# Side-chain swaps in a minibinder against a VapC family toxin

The target is a bacterial VapC family toxin from a type II toxin-antitoxin system, and the binder is a 92-residue minibinder.

Target sequence: MYNLRYLLDTHALLWLIDDSTLLGTAVKEVYLDEDNIIFLSMASIWEIAIKKSGKKLQIPGSLSEFVTNHVRGNKIDLMPIELNHLYQLENLMFNHKDPFDRLIISQAIAENIPVLSKDKAFDDYPVERVW

Starting binder sequence: GELVVTALYVALDRSLVEEPILTIDVDDLELDDVVARVQGAIEAADAARFDAGFFNFRITATVNGKRRRVLIRNIDPSNIARVREHLRDLLR

Backbone model:
């Protein structure tokens, strides 16, 4: 059996771990199947760290505790940022200003995997969006 | 198939502890029976760990040979409808 791979954007992660009714139905189905591999970009961890440091985001506990309990504890794998992701980003059309989202999109394109995101702006890129 | 409820908490050394609190075979059980057993296990774990602070729970099951999971964060024993909804999805 082939395990399908998916990449969360930052907001999708937050809604998933909060058991939010705002989480897309297709994302719930993807997560429900334990054979699916769910990734979170290090770009999302970086975004959370910056926003917590600037007091623009509240998370339970320290960043270390958050990653341990809510990322790893929920069987979400971290995707490191690799050079081929950055090469993809260099050539990415500038339709979107958020640098964290642009890197996530670039990783999804380079890895040829869908992104789990509510943001319809992702549809402007050659990436499958699931919500 | 087998259903497992796992309690998640942070130990004093800041490591994540995963503690199975219920393991049952759900093949011949109705949803209401599964809900009752899961809720009972969560309530018992909460009572036993009153000084440990906050629990999260993960429920995993094998249904028709497929492994499935749901997350239950900050479960409130009085919020039975959310447990039932998650179990319905898990066992579907």

The site spans target residues L16 to D19, K28 to I38, and E65 to K75. It is largely helical and includes an acidic loop carrying D33, E34 and D35. The binder's fourth strand pairs with the target backbone at L32 and E34.

All structures and binding outcomes here are computed, and none has been tested experimentally. Each design is made from, and compared with, the best one so far, called the template.

## Design 1: L8Y

The L8Y variant's predicted hold on the target is neither firmer nor looser than the template's. Binder L8, on the first strand, only grazes target G73. The tyrosine variant cannot be placed reliably, so its contacts are unknown. The swap is not kept.

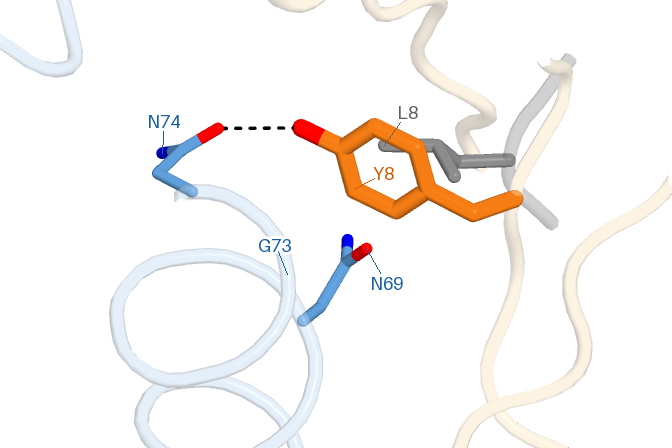
L8Y near target N69, G73 and N74, with the old side chain gray, the new one orange and target residues blue. Each close-up shows one of several predicted models, with close polar atoms joined by dashes; the discussion ignores those that don't recur across predictions.

## Design 2: R69E

Against the template, R69E loses on predicted affinity. Binder R69, on the fourth strand, hydrogen-bonds to the backbone of target Y31, lies against Y31 and E34, and pairs its main chain with L32. The variant's pose is uncertain, but glutamate cannot donate arginine's hydrogen bond and may be repelled by the acidic loop. R69 stays.

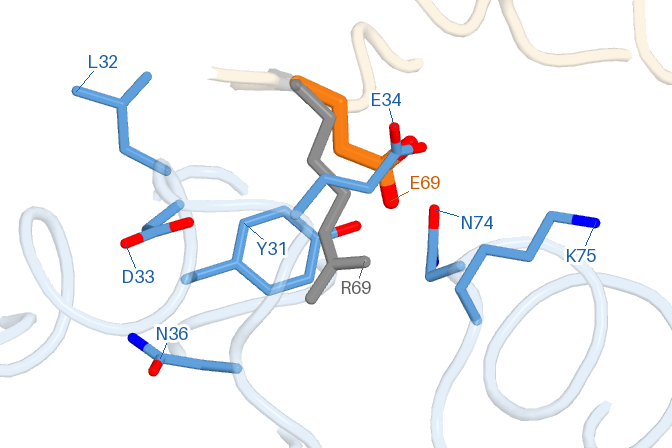
R69E, overlaid on the template's pose, with target Y31 to E34, N36, N74 and K75.

## Design 3: L16A and R68F

Together, L16A and R68F are predicted to reduce affinity. Binder L16, on the second strand, rests against target T68, and binder R68, on the fourth, against target L32. With no dependable pose for the variant and neither swap tried alone, the loss cannot be assigned. Both are dropped.

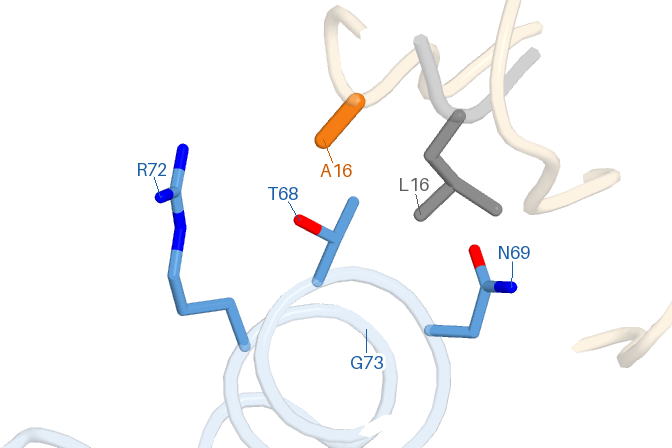
L16A with target T68, N69, R72 and G73.

## Design 4: V70S and L71P

With V70S and L71P, the modeled hold on the target is firmer. Binder position 70, on the fourth strand, makes only marginal contact before and after. In the adjoining loop, binder L71 lies against target N74, whereas P71 meets target L16 and Y31. Binder I72 gains a backbone hydrogen bond to target N74, and binder R73 reaches target H70.

Proline may brace the loop while fitting a hydrophobic patch, although this design does not separate the swaps. Both enter the template.

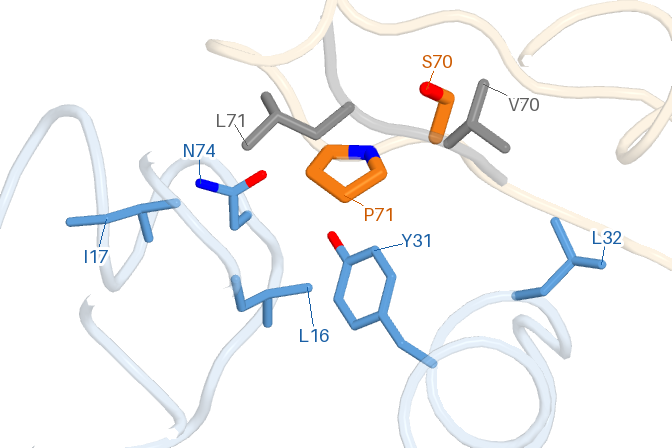
V70S and L71P with target L16, I17, Y31, L32 and N74.

## Design 5: T60N

T60N ties with the template on computed affinity. Binder T60, on the third strand, brushes target E34, and asparagine turns this into a hydrogen bond, while binder R73 loses contact with target H70. The changes may offset each other, or the new bond may merely replace one to water. T60 is retained.

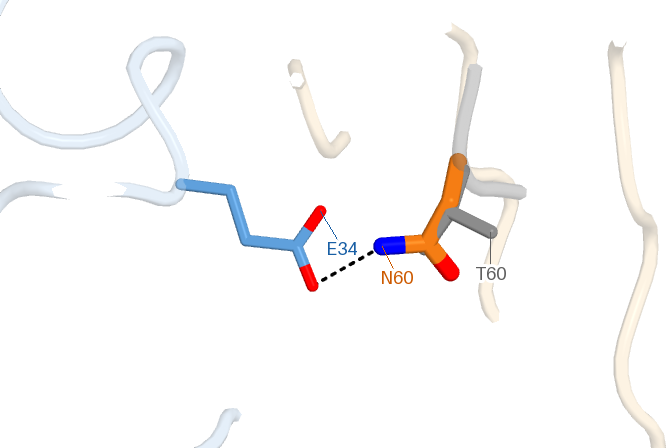
T60N beside target E34.

## Design 6: R69W

R69W is predicted to reduce affinity sharply. In this template, binder R69 hydrogen-bonds to the backbone of both target Y31 and N36. No reliable pose emerges with tryptophan, whose rigid, uncharged ring probably cannot reproduce the bonds of a long, flexible arginine. The template is unchanged.

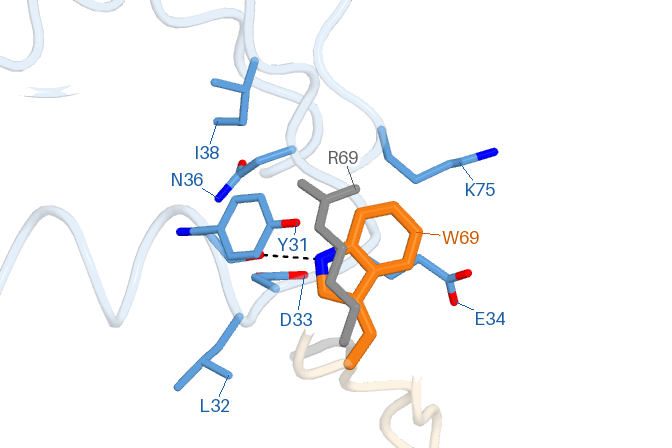
R69W with target Y31 to E34, N36, I38 and K75.

## Design 7: A52R

A52R leaves the predicted hold about as firm as before. Neither residue at this binder loop position engages the target steadily. Elsewhere, binder F54 and R82 settle against target G61 and D19, respectively, and binder I72 loses its backbone bond to target N74, with no evident net effect. The swap is set aside.

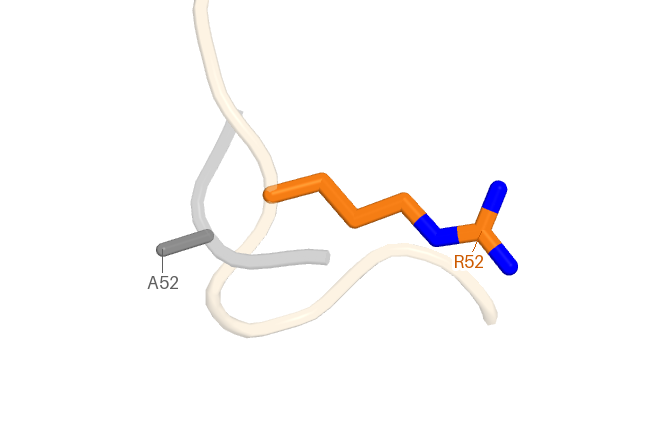
A52R, with no target residue close enough to draw.

## Design 8: R14G

R14G wins on predicted affinity by a wide margin. Binder R14, on the second strand, has no stable target contact, and glycine only skims target T68. Elsewhere, binder R67 gains a salt bridge with target E34 and binder I72 closes onto target N69 and H70, while binder R73 leaves H70.

Removing a bulky charged side chain, or freeing the backbone, may let the binder seat better, although the local contacts do not explain so large a gain. This design becomes the template.

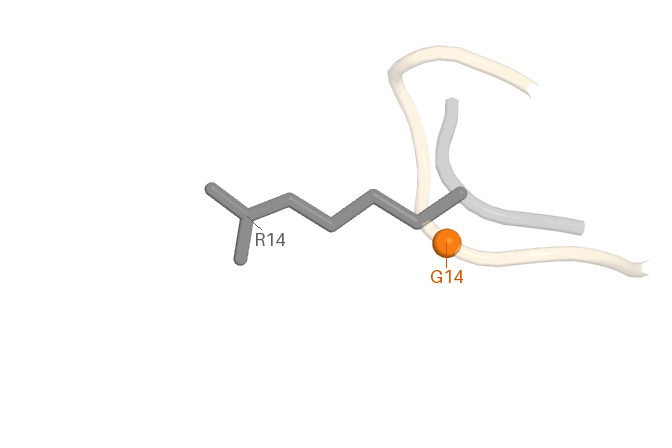
R14G, with no target residue within drawing range.

## Design 9: N74P

N74P in the binder is predicted to enhance affinity. This loop position has no lasting target contact before or after, and binder I72 loses its contact with target N69, so the contacts do not account for the gain. Proline restricts backbone motion and may favor the loop's bound shape. The swap is carried forward.

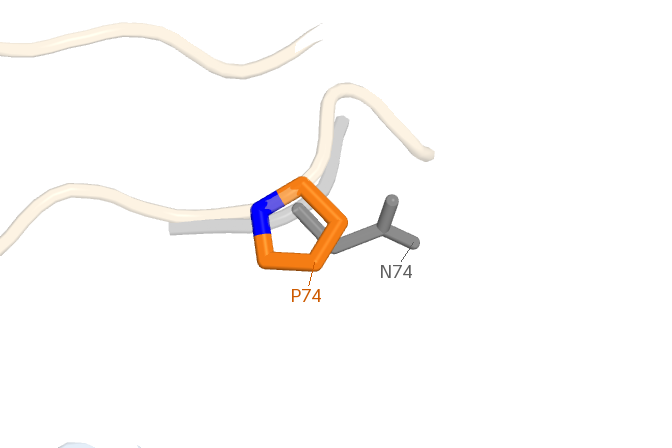
Binder N74P, with no target residue near enough to show.

## Design 10: E18R

Judged against the template, the E18R variant's modeled hold is far looser. Binder E18, on the second strand, forms a salt bridge with target K75. Arginine instead hydrogen-bonds to the backbone of target R72, and binder R58 loses its bond to the backbone of target G73. R58 already sits near target K75, so the reversal probably crowds positive charges that glutamate had balanced. E18 stays.

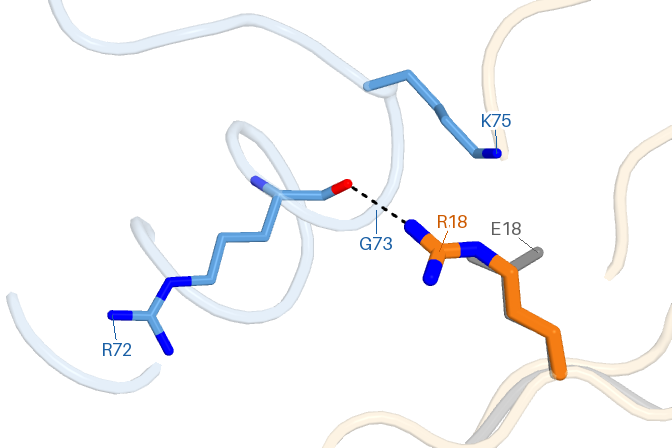
E18R with target R72, G73 and K75.

## Design 11: F54S and R58L

The variant with F54S and R58L loses heavily on predicted affinity. In a binder loop, F54 lies against target E65, whereas serine hydrogen-bonds to target N69. On the third strand, leucine gives up the bond from binder R58 to the backbone of target G73 and finds no steady partner. Any relief of repulsion near target K75 appears outweighed, but either swap could be responsible. Neither is kept.

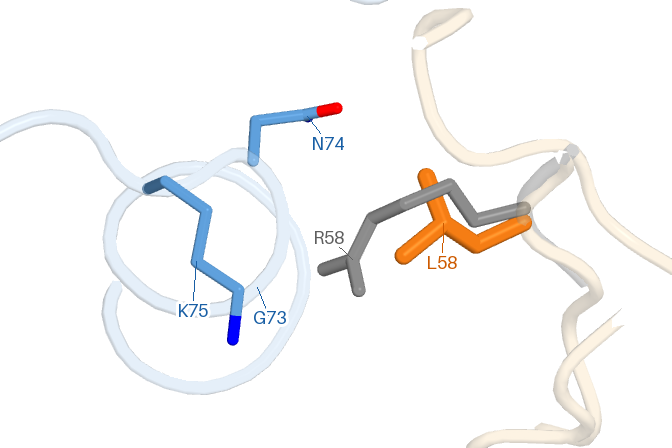
R58L with target G73, N74 and K75.

## Design 12: P71A

P71A is predicted to reduce affinity. Binder P71 sits snugly against target L16 and Y31, while alanine only grazes these residues and target N74. Binder H86 also loses its hydrogen bond to target D19. Alanine probably covers too little of the patch and constrains the loop less. Proline remains.

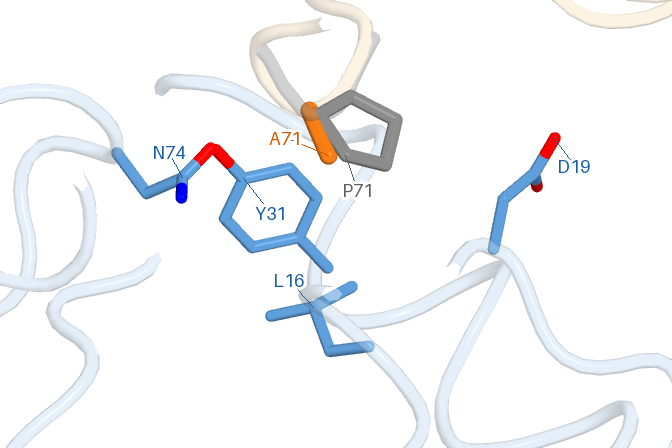
P71A with target L16, D19, Y31 and N74.

## Design 13: I24V

With I24V, the computed hold is neither firmer nor looser. Neither side chain at this position on the binder's second strand makes sustained contact with the target, consistent with little effect from trimming a methyl group. The template keeps I24.

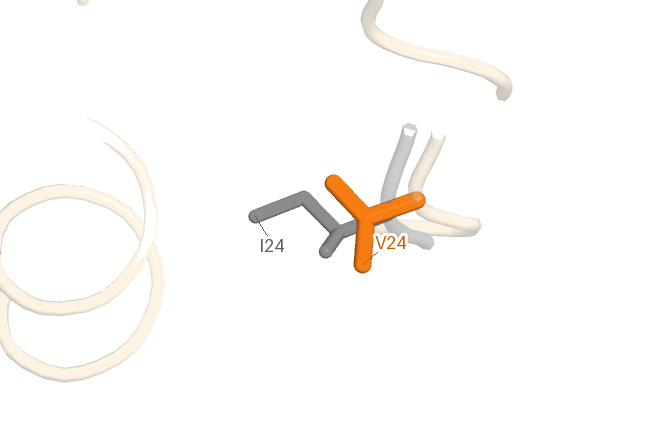
I24V, with no target residue close enough to appear.

## Design 14: R69L

R69L loses by a large margin on predicted affinity. Leucine keeps the packing against target Y31 and E34 and the main-chain pairing with L32, but cannot make arginine's hydrogen bonds to the Y31 and N36 backbone. Binder E18, R67 and H86 also lose their polar links to target K75, D35 and D19, respectively. Packing alone appears insufficient, and arginine's bonds may align the wider interface. R69 is retained.

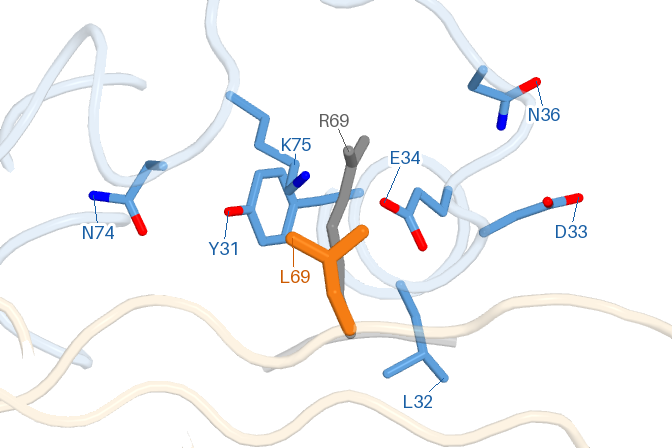
R69L with target Y31 to E34, N36, N74 and K75.

## Design 15: F54R and R69L

F54R combined with R69L is predicted to reduce affinity greatly. Binder position 54 loses its contact with target E65. Binder L69 again lacks the side-chain hydrogen bonds, although it now also touches target K75. Binder L16 and I72 gain contacts with target T68 and N69, while binder E18 and D89 part from target K75 and L32. R69L alone already causes a large predicted loss, so the effect of F54R is unresolved. Both are dropped.

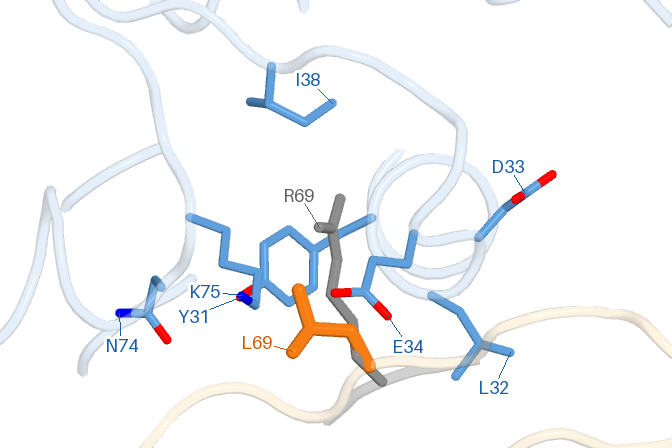
R69L with target Y31 to E34, I38, N74 and K75.

## Design 16: R67N

The R67N variant's predicted hold is looser than the template's. Binder R67, on the fourth strand, forms salt bridges with target E34 and D35. Asparagine keeps the main-chain bond to E34 and rests against it, but is neutral. Lost charge pairing with the acidic loop is the likely cost, despite a new contact between binder F54 and target P60. R67 stays.

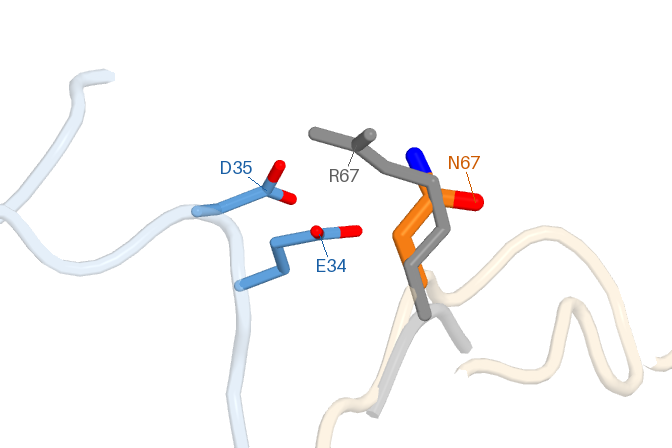
R67N with target E34 and D35.

## Design 17: R82Y

Against the template, R82Y ties on modeled affinity. Binder R82, on the second helix, forms a salt bridge with target D19, which tyrosine scarcely reaches. That bridge appears dispensable while the other contacts persist. The swap is not adopted.

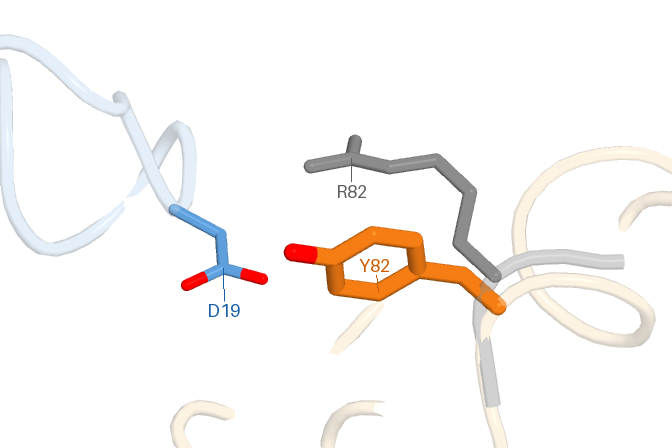
R82Y beside target D19.

## Design 18: P71L

P71L is predicted to reduce affinity steeply. Leucine still contacts target L16 and Y31, but binder R73 comes away from target D19 and binder D89 from target L32. Since both smaller and larger replacements fare worse, proline's ring shape and backbone constraint probably matter beyond hydrophobic contact. This also supports a role for L71P in design 4. P71 is kept.

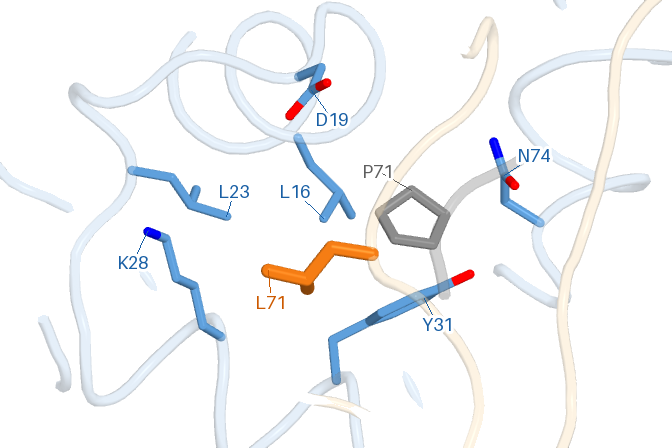
P71L with target L16, D19, L23, K28, Y31 and N74.

## Design 19: R82H

With R82H, the predicted hold on the target is looser. Histidine gives up the salt bridge to target D19 and makes no steady contact. Binder R73 also loses its hydrogen bond to the backbone of target I17, binder H86 its bond to target D19, and binder D89 its contact with target L32. Because tyrosine sheds the same bridge without penalty, these wider losses are the likelier cause. R82 remains.

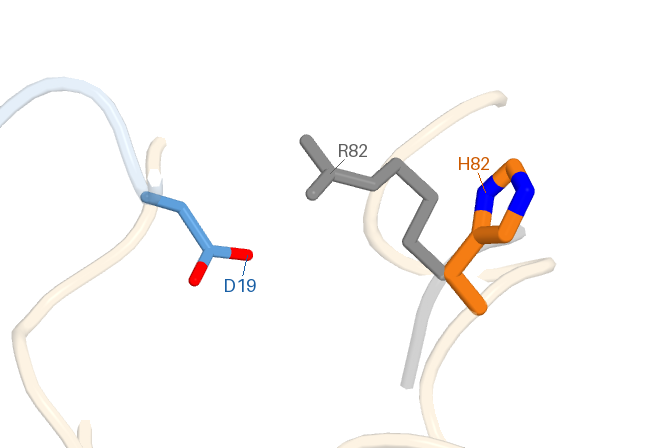
R82H beside target D19.

## The best design

Design 9 ranks highest, carrying R14G, V70S, L71P and N74P. Its predicted affinity is far better than that of the starting binder, and its interface is modeled with confidence.

Final binder sequence: GELVVTALYVALDGSLVEEPILTIDVDDLELDDVVARVQGAIEAADAARFDAGFFNFRITATVNGKRRRSPIRPIDPSNIARVREHLRDLLR

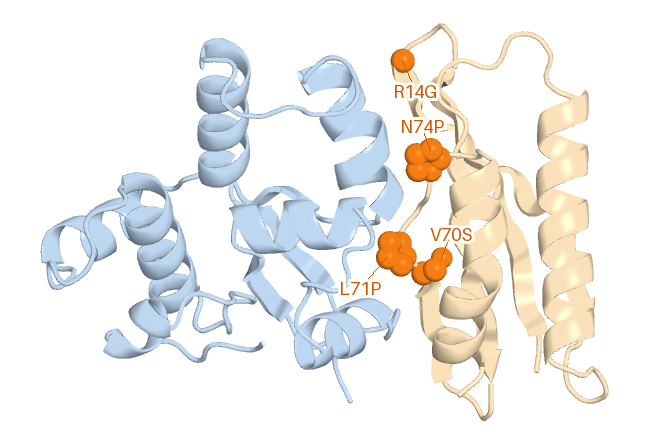
The final complex, with the target pale blue, the binder pale orange and side chains that differ from the start as orange spheres.

## What the target favors in a binder

The predictions favor a strand that pairs with the target backbone at L32 and E34 and presents arginines at binder positions 67 and 69. R67 matches the charges of target E34 and D35, while R69 hydrogen-bonds to the backbone of target Y31 and N36. Opposite target K75, they favor an acidic side chain at binder position 18. Binder F54 and R58 are worth retaining, although their separate contributions are unknown.

Backbone shape also appears important. Proline is preferred at binder position 71, against target L16 and Y31. Glycine at binder position 14 and proline at 74 improve predicted affinity with little or no direct contact, while the value of S70 alone is untested. The swaps tried at binder positions 8, 24, 52 and 60 make little difference, and position 82 accepts arginine or tyrosine.

On the binder, the predictions argue against acidic, aromatic or aliphatic replacements for R69, a neutral amide at 67, a positive charge at 18, alanine or leucine at 71, and histidine at 82.